# Editing a nanobody against a RelE/ParE family toxin

The target is a bacterial RelE/ParE family toxin from a type II toxin-antitoxin system, and the binder is a 124-residue nanobody (VHH).

Target sequence: MTYSLRIKASAARELARVDKSQKMRLVLAVDRLTENPHRGQQLKGELTGLRRIRVGDYRVIYEIDAGRLVVLVIRVGHRREIYRR

Starting nanobody: EVQLVESGGGVVQPGRSLRLSCAASGFTISSYTMHWVRQAPGKGLEWIGYISTDGSTSYNPSLKSLVTISRDDSTNTLYLQMNSLRAEDTAIYYCAKSYGKLLETEDPGLLEYWGKGTLVTVSS

Here is the predicted structure of the unmutated complex.
Amino acid sequence: MTYSLRIKASAARELARVDKSQKMRLVLAVDRLTENPHRGQQLKGELTGLRRIRVGDYRVIYEIDAGRLVVLVIRVGHRREIYRR
Amino acid sequence: EVQLVESGGGVVQPGRSLRLSCAASGFTISSYTMHWVRQAPGKGLEWIGYISTDGSTSYNPSLKSLVTISRDDSTNTLYLQMNSLRAEDTAIYYCAKSYGKLLETEDPGLLEYWGKGTLVTVSS
Repeated sequence: MTYSLRIKASAARELARVDKSQKMRLVLAVDRLTENPHRGQQLKGELTGLRRIRVGDYRVIYEIDAGRLVVLVIRVGHRREIYRR
Repeated sequence: EVQLVESGGGVVQPGRSLRLSCAASGFTISSYTMHWVRQAPGKGLEWIGYISTDGSTSYNPSLKSLVTISRDDSTNTLYLQMNSLRAEDTAIYYCAKSYGKLLETEDPGLLEYWGKGTLVTVSS
């Protein structure tokens, strides 16, 4: 199965502000989610239903729409900041 | 070395059509989401659309009826077909390569390499 890869406008802005080298690492890691979207850790609490992957000091929070075969990136941020708001 | 070279710009009359080309080297365009973006005089960047690795396209809703993006994988060339050109379509037109391969976004901050642009002037 082949998932398409989408990003919320707010997450795209977060990713765009990341330094170029880390931005590349993040985008490559996100690209690979289409191969195995469920490999990310399921989240709890306010983020129940979402998943997370780790890329160095950064975290990517995303959602899987299995019915439409879409991986949607919800948030991108540094590990120290991504959960505080 | 990644390079993108746009061509096909020039002066055209209103109502006419024009096809822009973007010759790519240093990478295979069919392996990446590829974009067209324009900048009218005194204005900010306006995203036109992209073509994904599987050939599917997405367009700025305000331009959707006027533009078509395609590519020729054998010549590694991206195209922008523009129809029914208007004076407001006068701009520098850029092709651009996204970061990564599959991410579909309209945010110019996620475009890694840009061509130098080709000027289109729509004038009587």

The site combines a target strand, Leu5 to Ile7, with helical residues between Ala12 and Thr34. The starting nanobody reaches it through its third hypervariable loop, CDR3, with contacts between Tyr99 and Glu112. Numbering is sequential along each chain and follows no antibody scheme.

All structures and binding changes here are computational predictions, not experimental observations. Each trial edits the parent sequence, meaning the best design so far.

## Trial 1: Glu104 to Leu

Changing Glu104 to Leu in CDR3 increases predicted affinity, and the variant becomes the parent sequence. Glutamate forms a backbone-to-backbone hydrogen bond with target Leu5 and a salt bridge with target Arg6. Leucine keeps only the backbone bond. The charge pair therefore seems dispensable, perhaps because it repays little of the cost of stripping water from the charged groups.

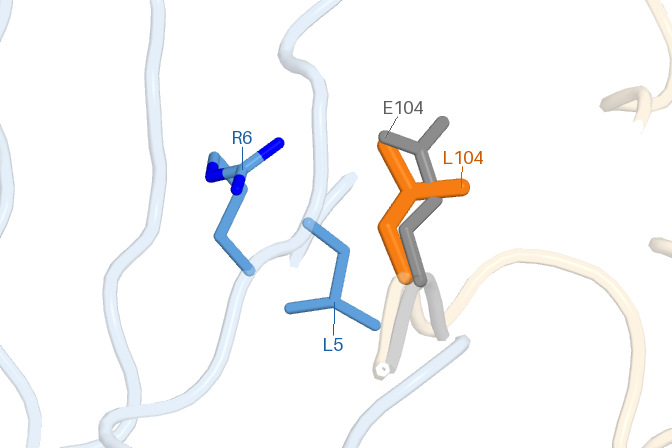
Glu104 to Leu, with the old side chain in gray, the new one in orange, and target Leu5 and Arg6 in blue. Dashes in these pictures mark polar contacts in a single prediction; the discussion ignores those that don't recur across predictions.

## Trial 2: Gly100 to Ser

The Gly100 to Ser variant ranks worse and is set aside. Glycine only grazes target Met24, Val27 and Asp31, whereas serine makes a hydrogen bond to that aspartate. The new bond is evidently not enough. One possibility is that the loop favors a backbone shape that glycine adopts more easily.

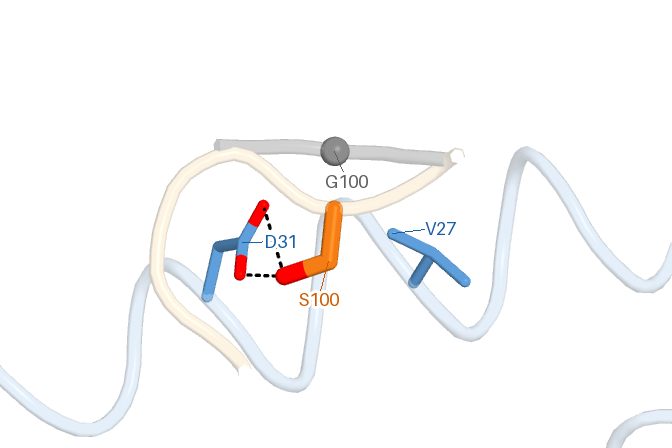
Gly100 to Ser beside target Val27 and Asp31.

## Trial 3: Tyr99 to Leu

Predicted affinity decreases with Tyr99 to Leu, so tyrosine stays. Both side chains rest against Lys23, Met24 and Val27 on a target helix, and the contacts alone do not explain the difference. A broad aromatic ring may cover this surface more fully than leucine can.

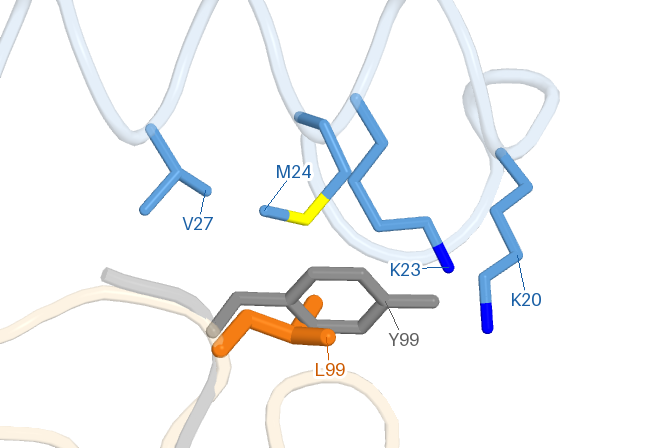
Tyr99 to Leu with target Lys20, Lys23, Met24 and Val27.

## Trial 4: Leu110 to Phe

Leu110 to Phe underperforms badly in silico and is dropped. Leucine, late in CDR3, nestles against target Ala12, Leu15 and Ala16. The phenylalanine variant has no reliably predicted binding position, so its contacts cannot be read. The rigid ring may be too bulky for this small nonpolar patch.

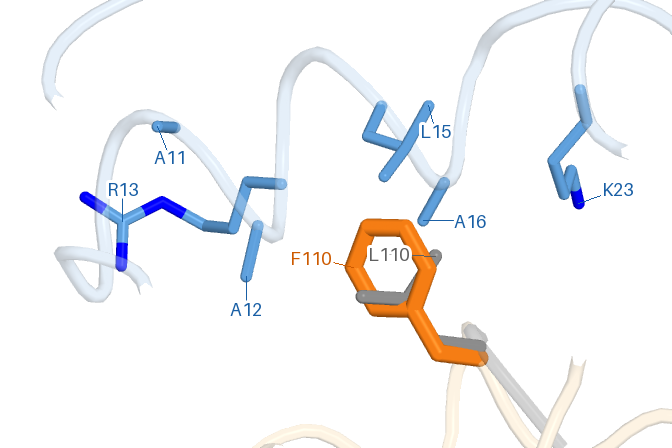
Leu110 to Phe, overlaid on the earlier design's pose, with target Ala11, Ala12, Arg13, Leu15, Ala16 and Lys23.

## Trial 5: Leu104 to His

With Leu104 to His, predicted affinity decreases sharply, and leucine is retained. The backbone hydrogen bond with target Leu5 disappears, leaving histidine only brushing target Leu5 and Ile7. This suggests that the side chain influences how well the loop lies along the target strand, even though the bond itself joins backbone atoms.

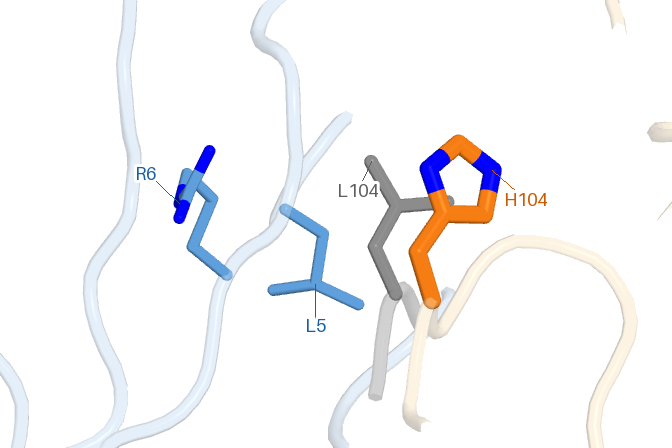
Leu104 to His next to target Leu5 and Arg6.

## Trial 6: Leu102 to His

Leu102 to His outperforms the parent sequence in silico and is carried forward. Both residues lie against target Leu5, Asp31 and Thr34 and make a backbone hydrogen bond to the aspartate. With the partners unchanged, the reason is uncertain. Histidine's polar ring may suit the acid and hydroxyl groups nearby better than a purely hydrocarbon side chain does.

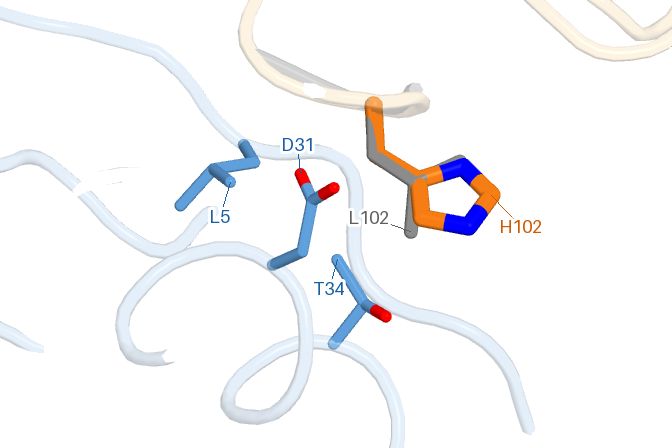
Leu102 to His among target Leu5, Asp31 and Thr34.

## Trial 7: Leu110 to Phe

Tried on the parent sequence that now carries His102, Leu110 to Phe ranks far worse and is discarded. Leucine's fit against target Ala12, Leu15 and Ala16 again gives way to an uncertain complex. The gain at binder position 102 does not appear to make the ring any more tolerable.

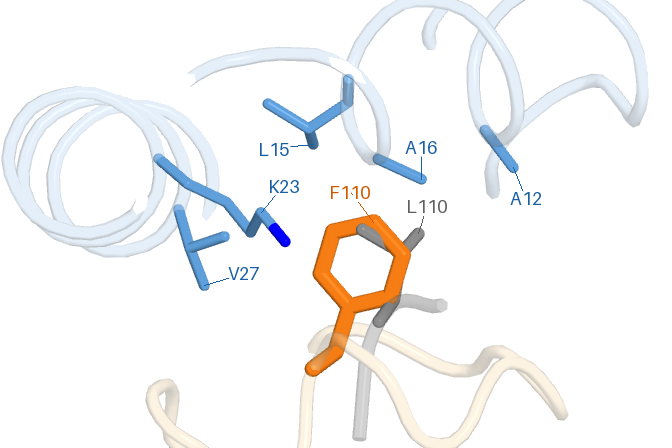
Leu110 to Phe with target Ala12, Leu15, Ala16, Lys23 and Val27.

## Trial 8: Thr33 to Val

Thr33 to Val, in the nanobody's CDR1, ranks better and joins Leu104 and His102 in the parent sequence. Neither threonine nor valine touches the target consistently, so the interface contacts offer no explanation. Exchanging a hydroxyl for a methyl group keeps nearly the same shape, and might improve packing within the nanobody that supports CDR3.

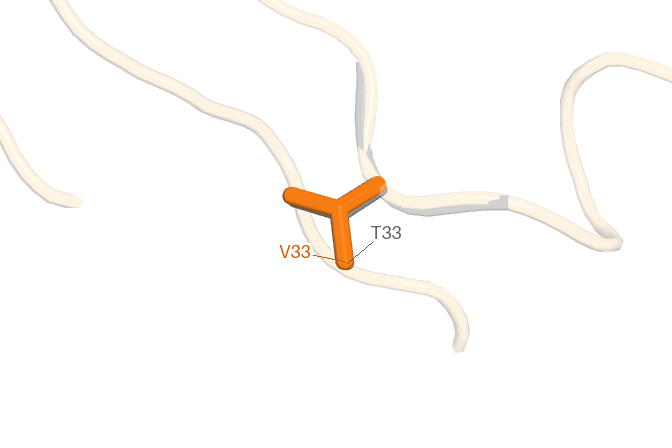
Thr33 to Val, with no target residue near enough to be drawn.

## Trial 9: Tyr99 to Leu

On the updated parent sequence, Tyr99 to Leu decreases predicted affinity and is not kept. Tyrosine here reaches target Lys20 as well as Lys23, Met24 and Val27, while leucine loses the Lys20 contact. Binder Leu103 regains a backbone hydrogen bond to target Asp31 that it has in the starting design, but this does not compensate. Tyrosine's longer reach seems useful.

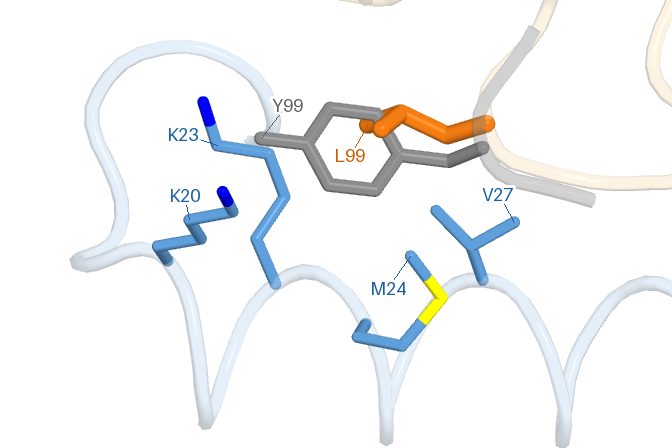
Tyr99 to Leu alongside target Lys20, Lys23, Met24 and Val27.

## Trial 10: Leu103 to Trp

A large decrease in predicted affinity follows Leu103 to Trp, and the parent sequence stands. Leucine sits against Leu5 and Ile7, nonpolar side chains on the same face of the target strand. With tryptophan, the nanobody cannot be placed on the target with confidence. The double ring probably needs more room than this spot offers.

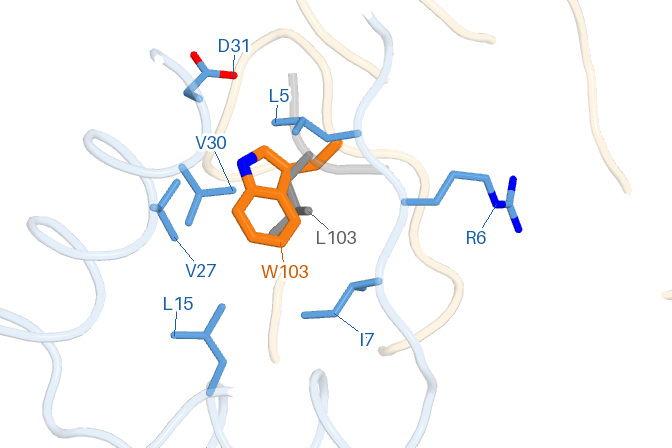
Leu103 to Trp with target Leu5, Arg6, Ile7, Leu15, Val27, Val30 and Asp31.

## Trial 11: Leu104 to Ile

Leu104 to Ile underperforms in silico and is left behind. Isoleucine preserves the backbone bond with target Leu5 and adds contact with target Arg6. Elsewhere, binder Leu103 gains its backbone bond to target Asp31 and binder Leu110 reaches target Lys23, but binder Tyr99 loses target Lys20. These mixed changes give no clear cause. Isoleucine branches closer to the backbone than leucine, which may shift the loop unfavorably.

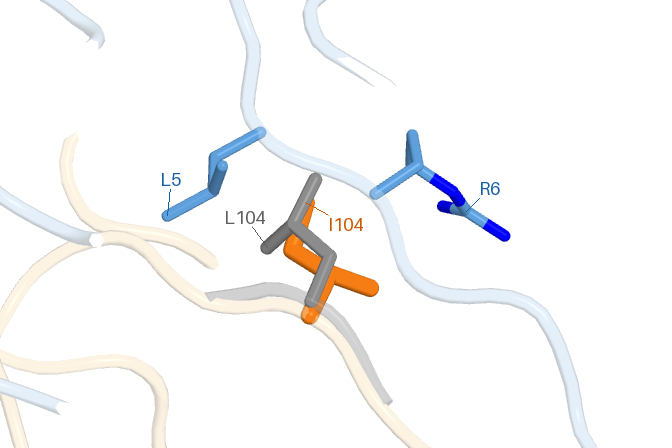
Leu104 to Ile beside target Leu5 and Arg6.

## Trial 12: Gly100 to His

The design with Gly100 to His ranks far worse, so glycine remains. Histidine presses against target Val27 and Asp31, which glycine hardly meets, and binder Leu103 gains its backbone bond to that aspartate. However, neighboring binder Tyr99 loses target Lys20 and Lys23. Taken with the serine result, this suggests that a side chain at position 100 disturbs how the loop settles onto the helix.

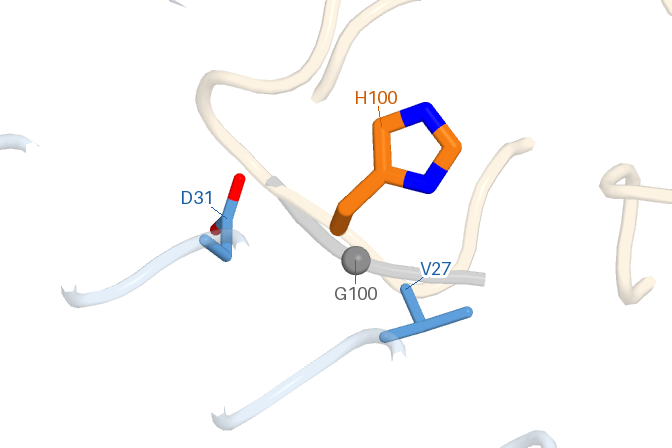
Gly100 to His near target Val27 and Asp31.

## Trial 13: Leu110 to Trp

Predicted affinity decreases steeply with Leu110 to Trp, and the edit is rejected. Where leucine fits against target Ala12, Leu15 and Ala16, tryptophan yields no dependable bound arrangement. As with phenylalanine, a likely reading is that the patch cannot accommodate a large aromatic group.

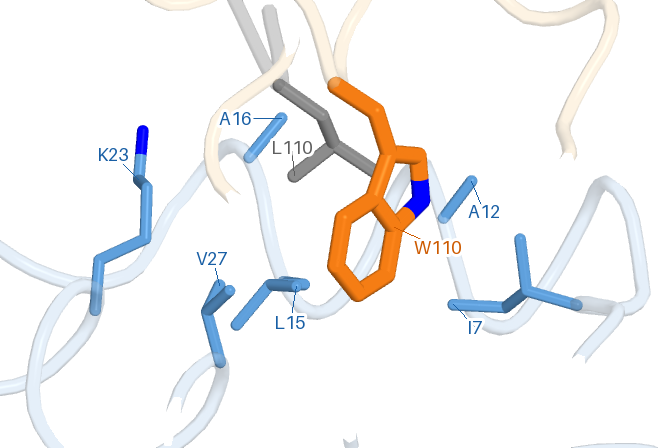
Leu110 to Trp with target Ile7, Ala12, Leu15, Ala16, Lys23 and Val27.

## Trial 14: Leu110 to Val

Leu110 to Val underperforms by a wide margin in silico, leaving the parent sequence unchanged. Valine still meets target Leu15 and Ala16 but no longer reaches target Ala12. A backbone bond gained between binder Leu103 and target Asp31 does not rescue it. Since both smaller and larger nonpolar residues fare poorly, this position appears to need leucine's particular size and shape.

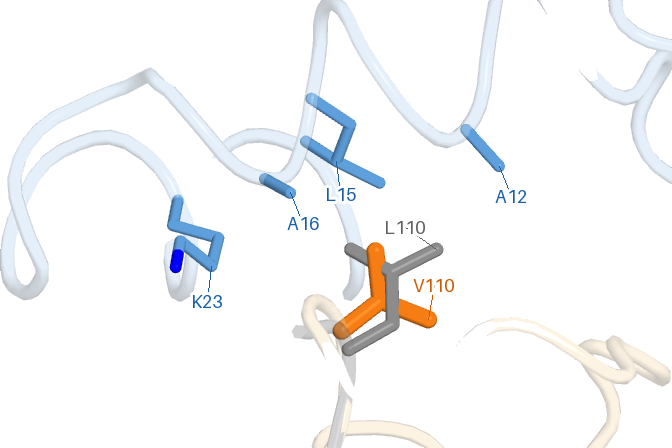
Leu110 to Val beside target Ala12, Leu15, Ala16 and Lys23.

## Trial 15: Tyr99 to Gln

Editing Tyr99 to Gln greatly decreases predicted affinity, and tyrosine is kept. Of target Lys20, Lys23, Met24 and Val27, glutamine retains only Val27, although binder Leu103 again picks up its backbone bond to target Asp31. Methionine, valine and the hydrocarbon stems of lysines can form a largely nonpolar surface. That would explain why a ring does best here, leucine less well, and a flexible polar amide worst.

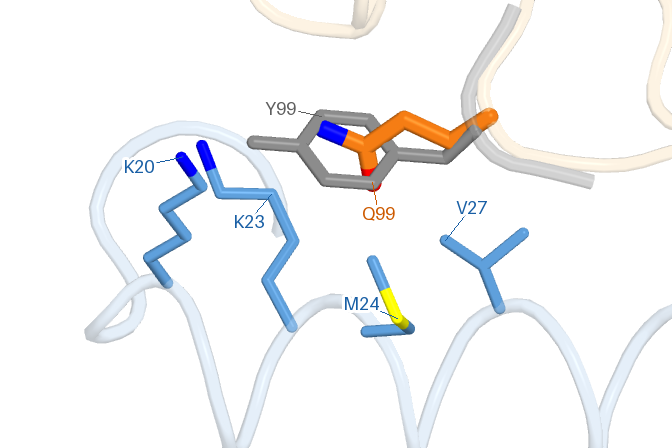
Tyr99 to Gln with target Lys20, Lys23, Met24 and Val27.

## Trial 16: Gly109 to Ile

Gly109 to Ile ranks far worse than the parent sequence and is not adopted. Glycine's backbone hydrogen bond to target Lys23 is replaced by isoleucine contact with target Ala16. Binder Leu110 gains target Ile7, while binder Tyr99 loses target Lys20 and binder Asp107 loses target Ala12. Changes this widespread suggest that the branched side chain reshapes or displaces the loop.

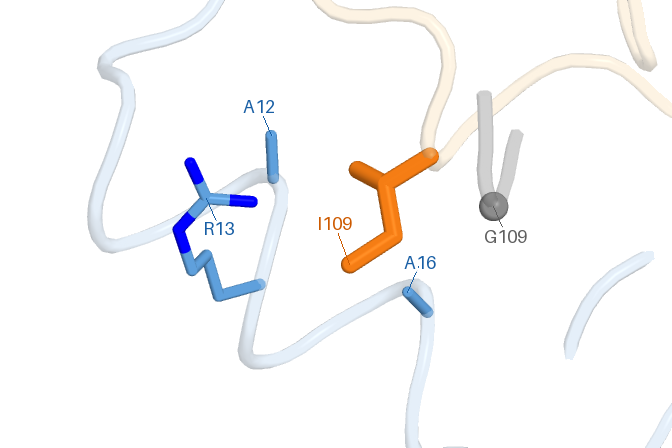
Gly109 to Ile near target Ala12, Arg13 and Ala16.

## Trial 17: Asp107 to Met

In silico, Asp107 to Met underperforms heavily, so aspartate stays. Aspartate rests against target Ala12, and methionine keeps that contact while adding target Arg13. The contacts do not account for the loss. The negative charge may complement this arginine- and lysine-rich region of the target, or the short polar side chain may stabilize a turn in CDR3.

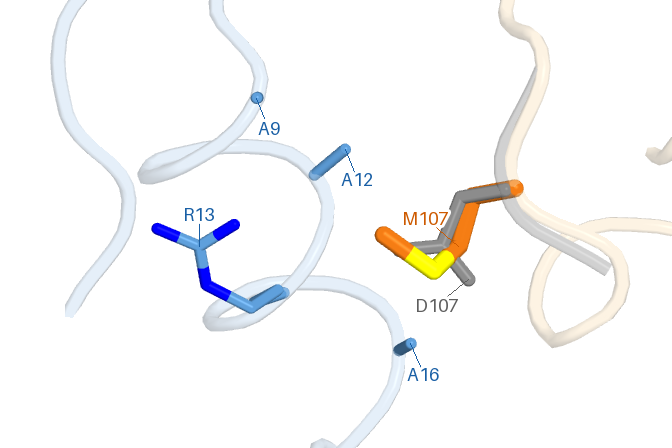
Asp107 to Met with target Ala9, Ala12, Arg13 and Ala16.

## Trial 18: Leu103 to Ile

Predicted affinity decreases markedly with Leu103 to Ile, and the variant is dropped. Isoleucine keeps leucine's contacts with target Leu5 and Ile7 and adds target Val27 and Val30. No lost contact explains the result. The two residues are isomers, so shape is the likely issue: branching next to the backbone may strain the fit even while touching more of the target.

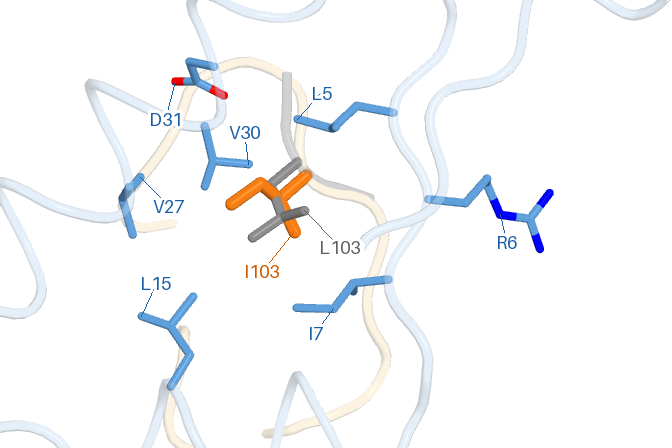
Leu103 to Ile among target Leu5, Arg6, Ile7, Leu15, Val27, Val30 and Asp31.

## Trial 19: Leu103 to Asp

The Leu103 to Asp variant ranks far worse, and leucine is retained. In place of leucine's contacts with target Leu5 and Ile7, there is no trustworthy model of the complex. Burying a charge against these nonpolar residues would be expected to carry a high cost, and nearby target Asp31 may add repulsion.

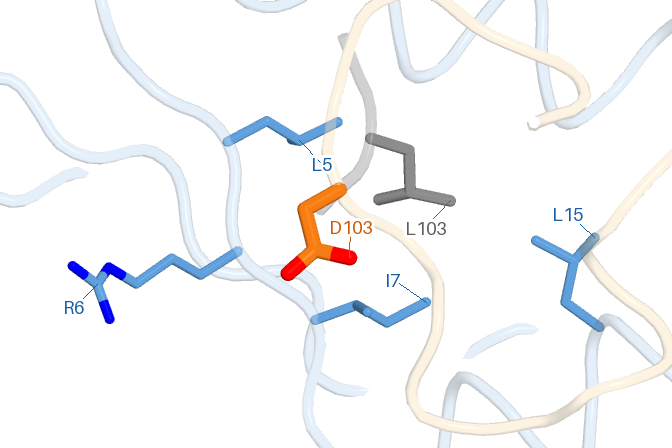
Leu103 to Asp with target Leu5, Arg6, Ile7 and Leu15.

## Final design: Thr33 to Val, Leu102 to His and Glu104 to Leu

The best design carries Thr33 to Val, Leu102 to His and Glu104 to Leu. It ranks far better than the starting nanobody, and its interface is predicted with confidence.

Final nanobody: EVQLVESGGGVVQPGRSLRLSCAASGFTISSYVMHWVRQAPGKGLEWIGYISTDGSTSYNPSLKSLVTISRDDSTNTLYLQMNSLRAEDTAIYYCAKSYGKHLLTEDPGLLEYWGKGTLVTVSS

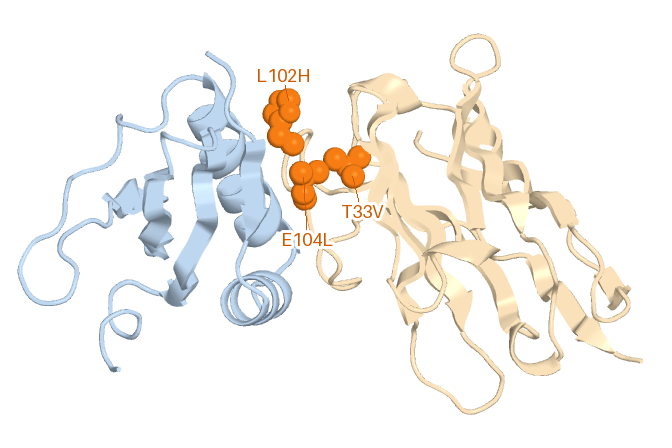
The whole final complex, with the target in pale blue, the binder in pale orange, and the side chains that differ from the start as orange spheres.

## What this target wants from a binder

The predictions favor a CDR3 that covers the target's nonpolar patches with closely fitted side chains. Binder Tyr99 lays a ring across target Lys20, Lys23, Met24 and Val27. Binder Leu103 meets target Leu5 and Ile7, and binder Leu110 meets target Ala12, Leu15 and Ala16. Every replacement tried at these positions lowers predicted affinity.

The modelled hydrogen bonds come from the binder's backbone: Lys101 and His102 to target Asp31, Leu104 to target Leu5, and Gly109 to target Lys23. Among the binder residues tried, the predictions prefer histidine at 102, leucine at 104, aspartate at 107, glycine at 100 and 109, and valine at 33, outside the direct interface.

They disfavor aromatic rings or branching next to the backbone at 103 and 110, a negative charge at 103, smaller residues at 99, histidine at 104, methionine at 107, and added side chains at either glycine. Several variants gain contacts and still rank worse, so preserving the loop's fit appears to matter more than touching more of the target.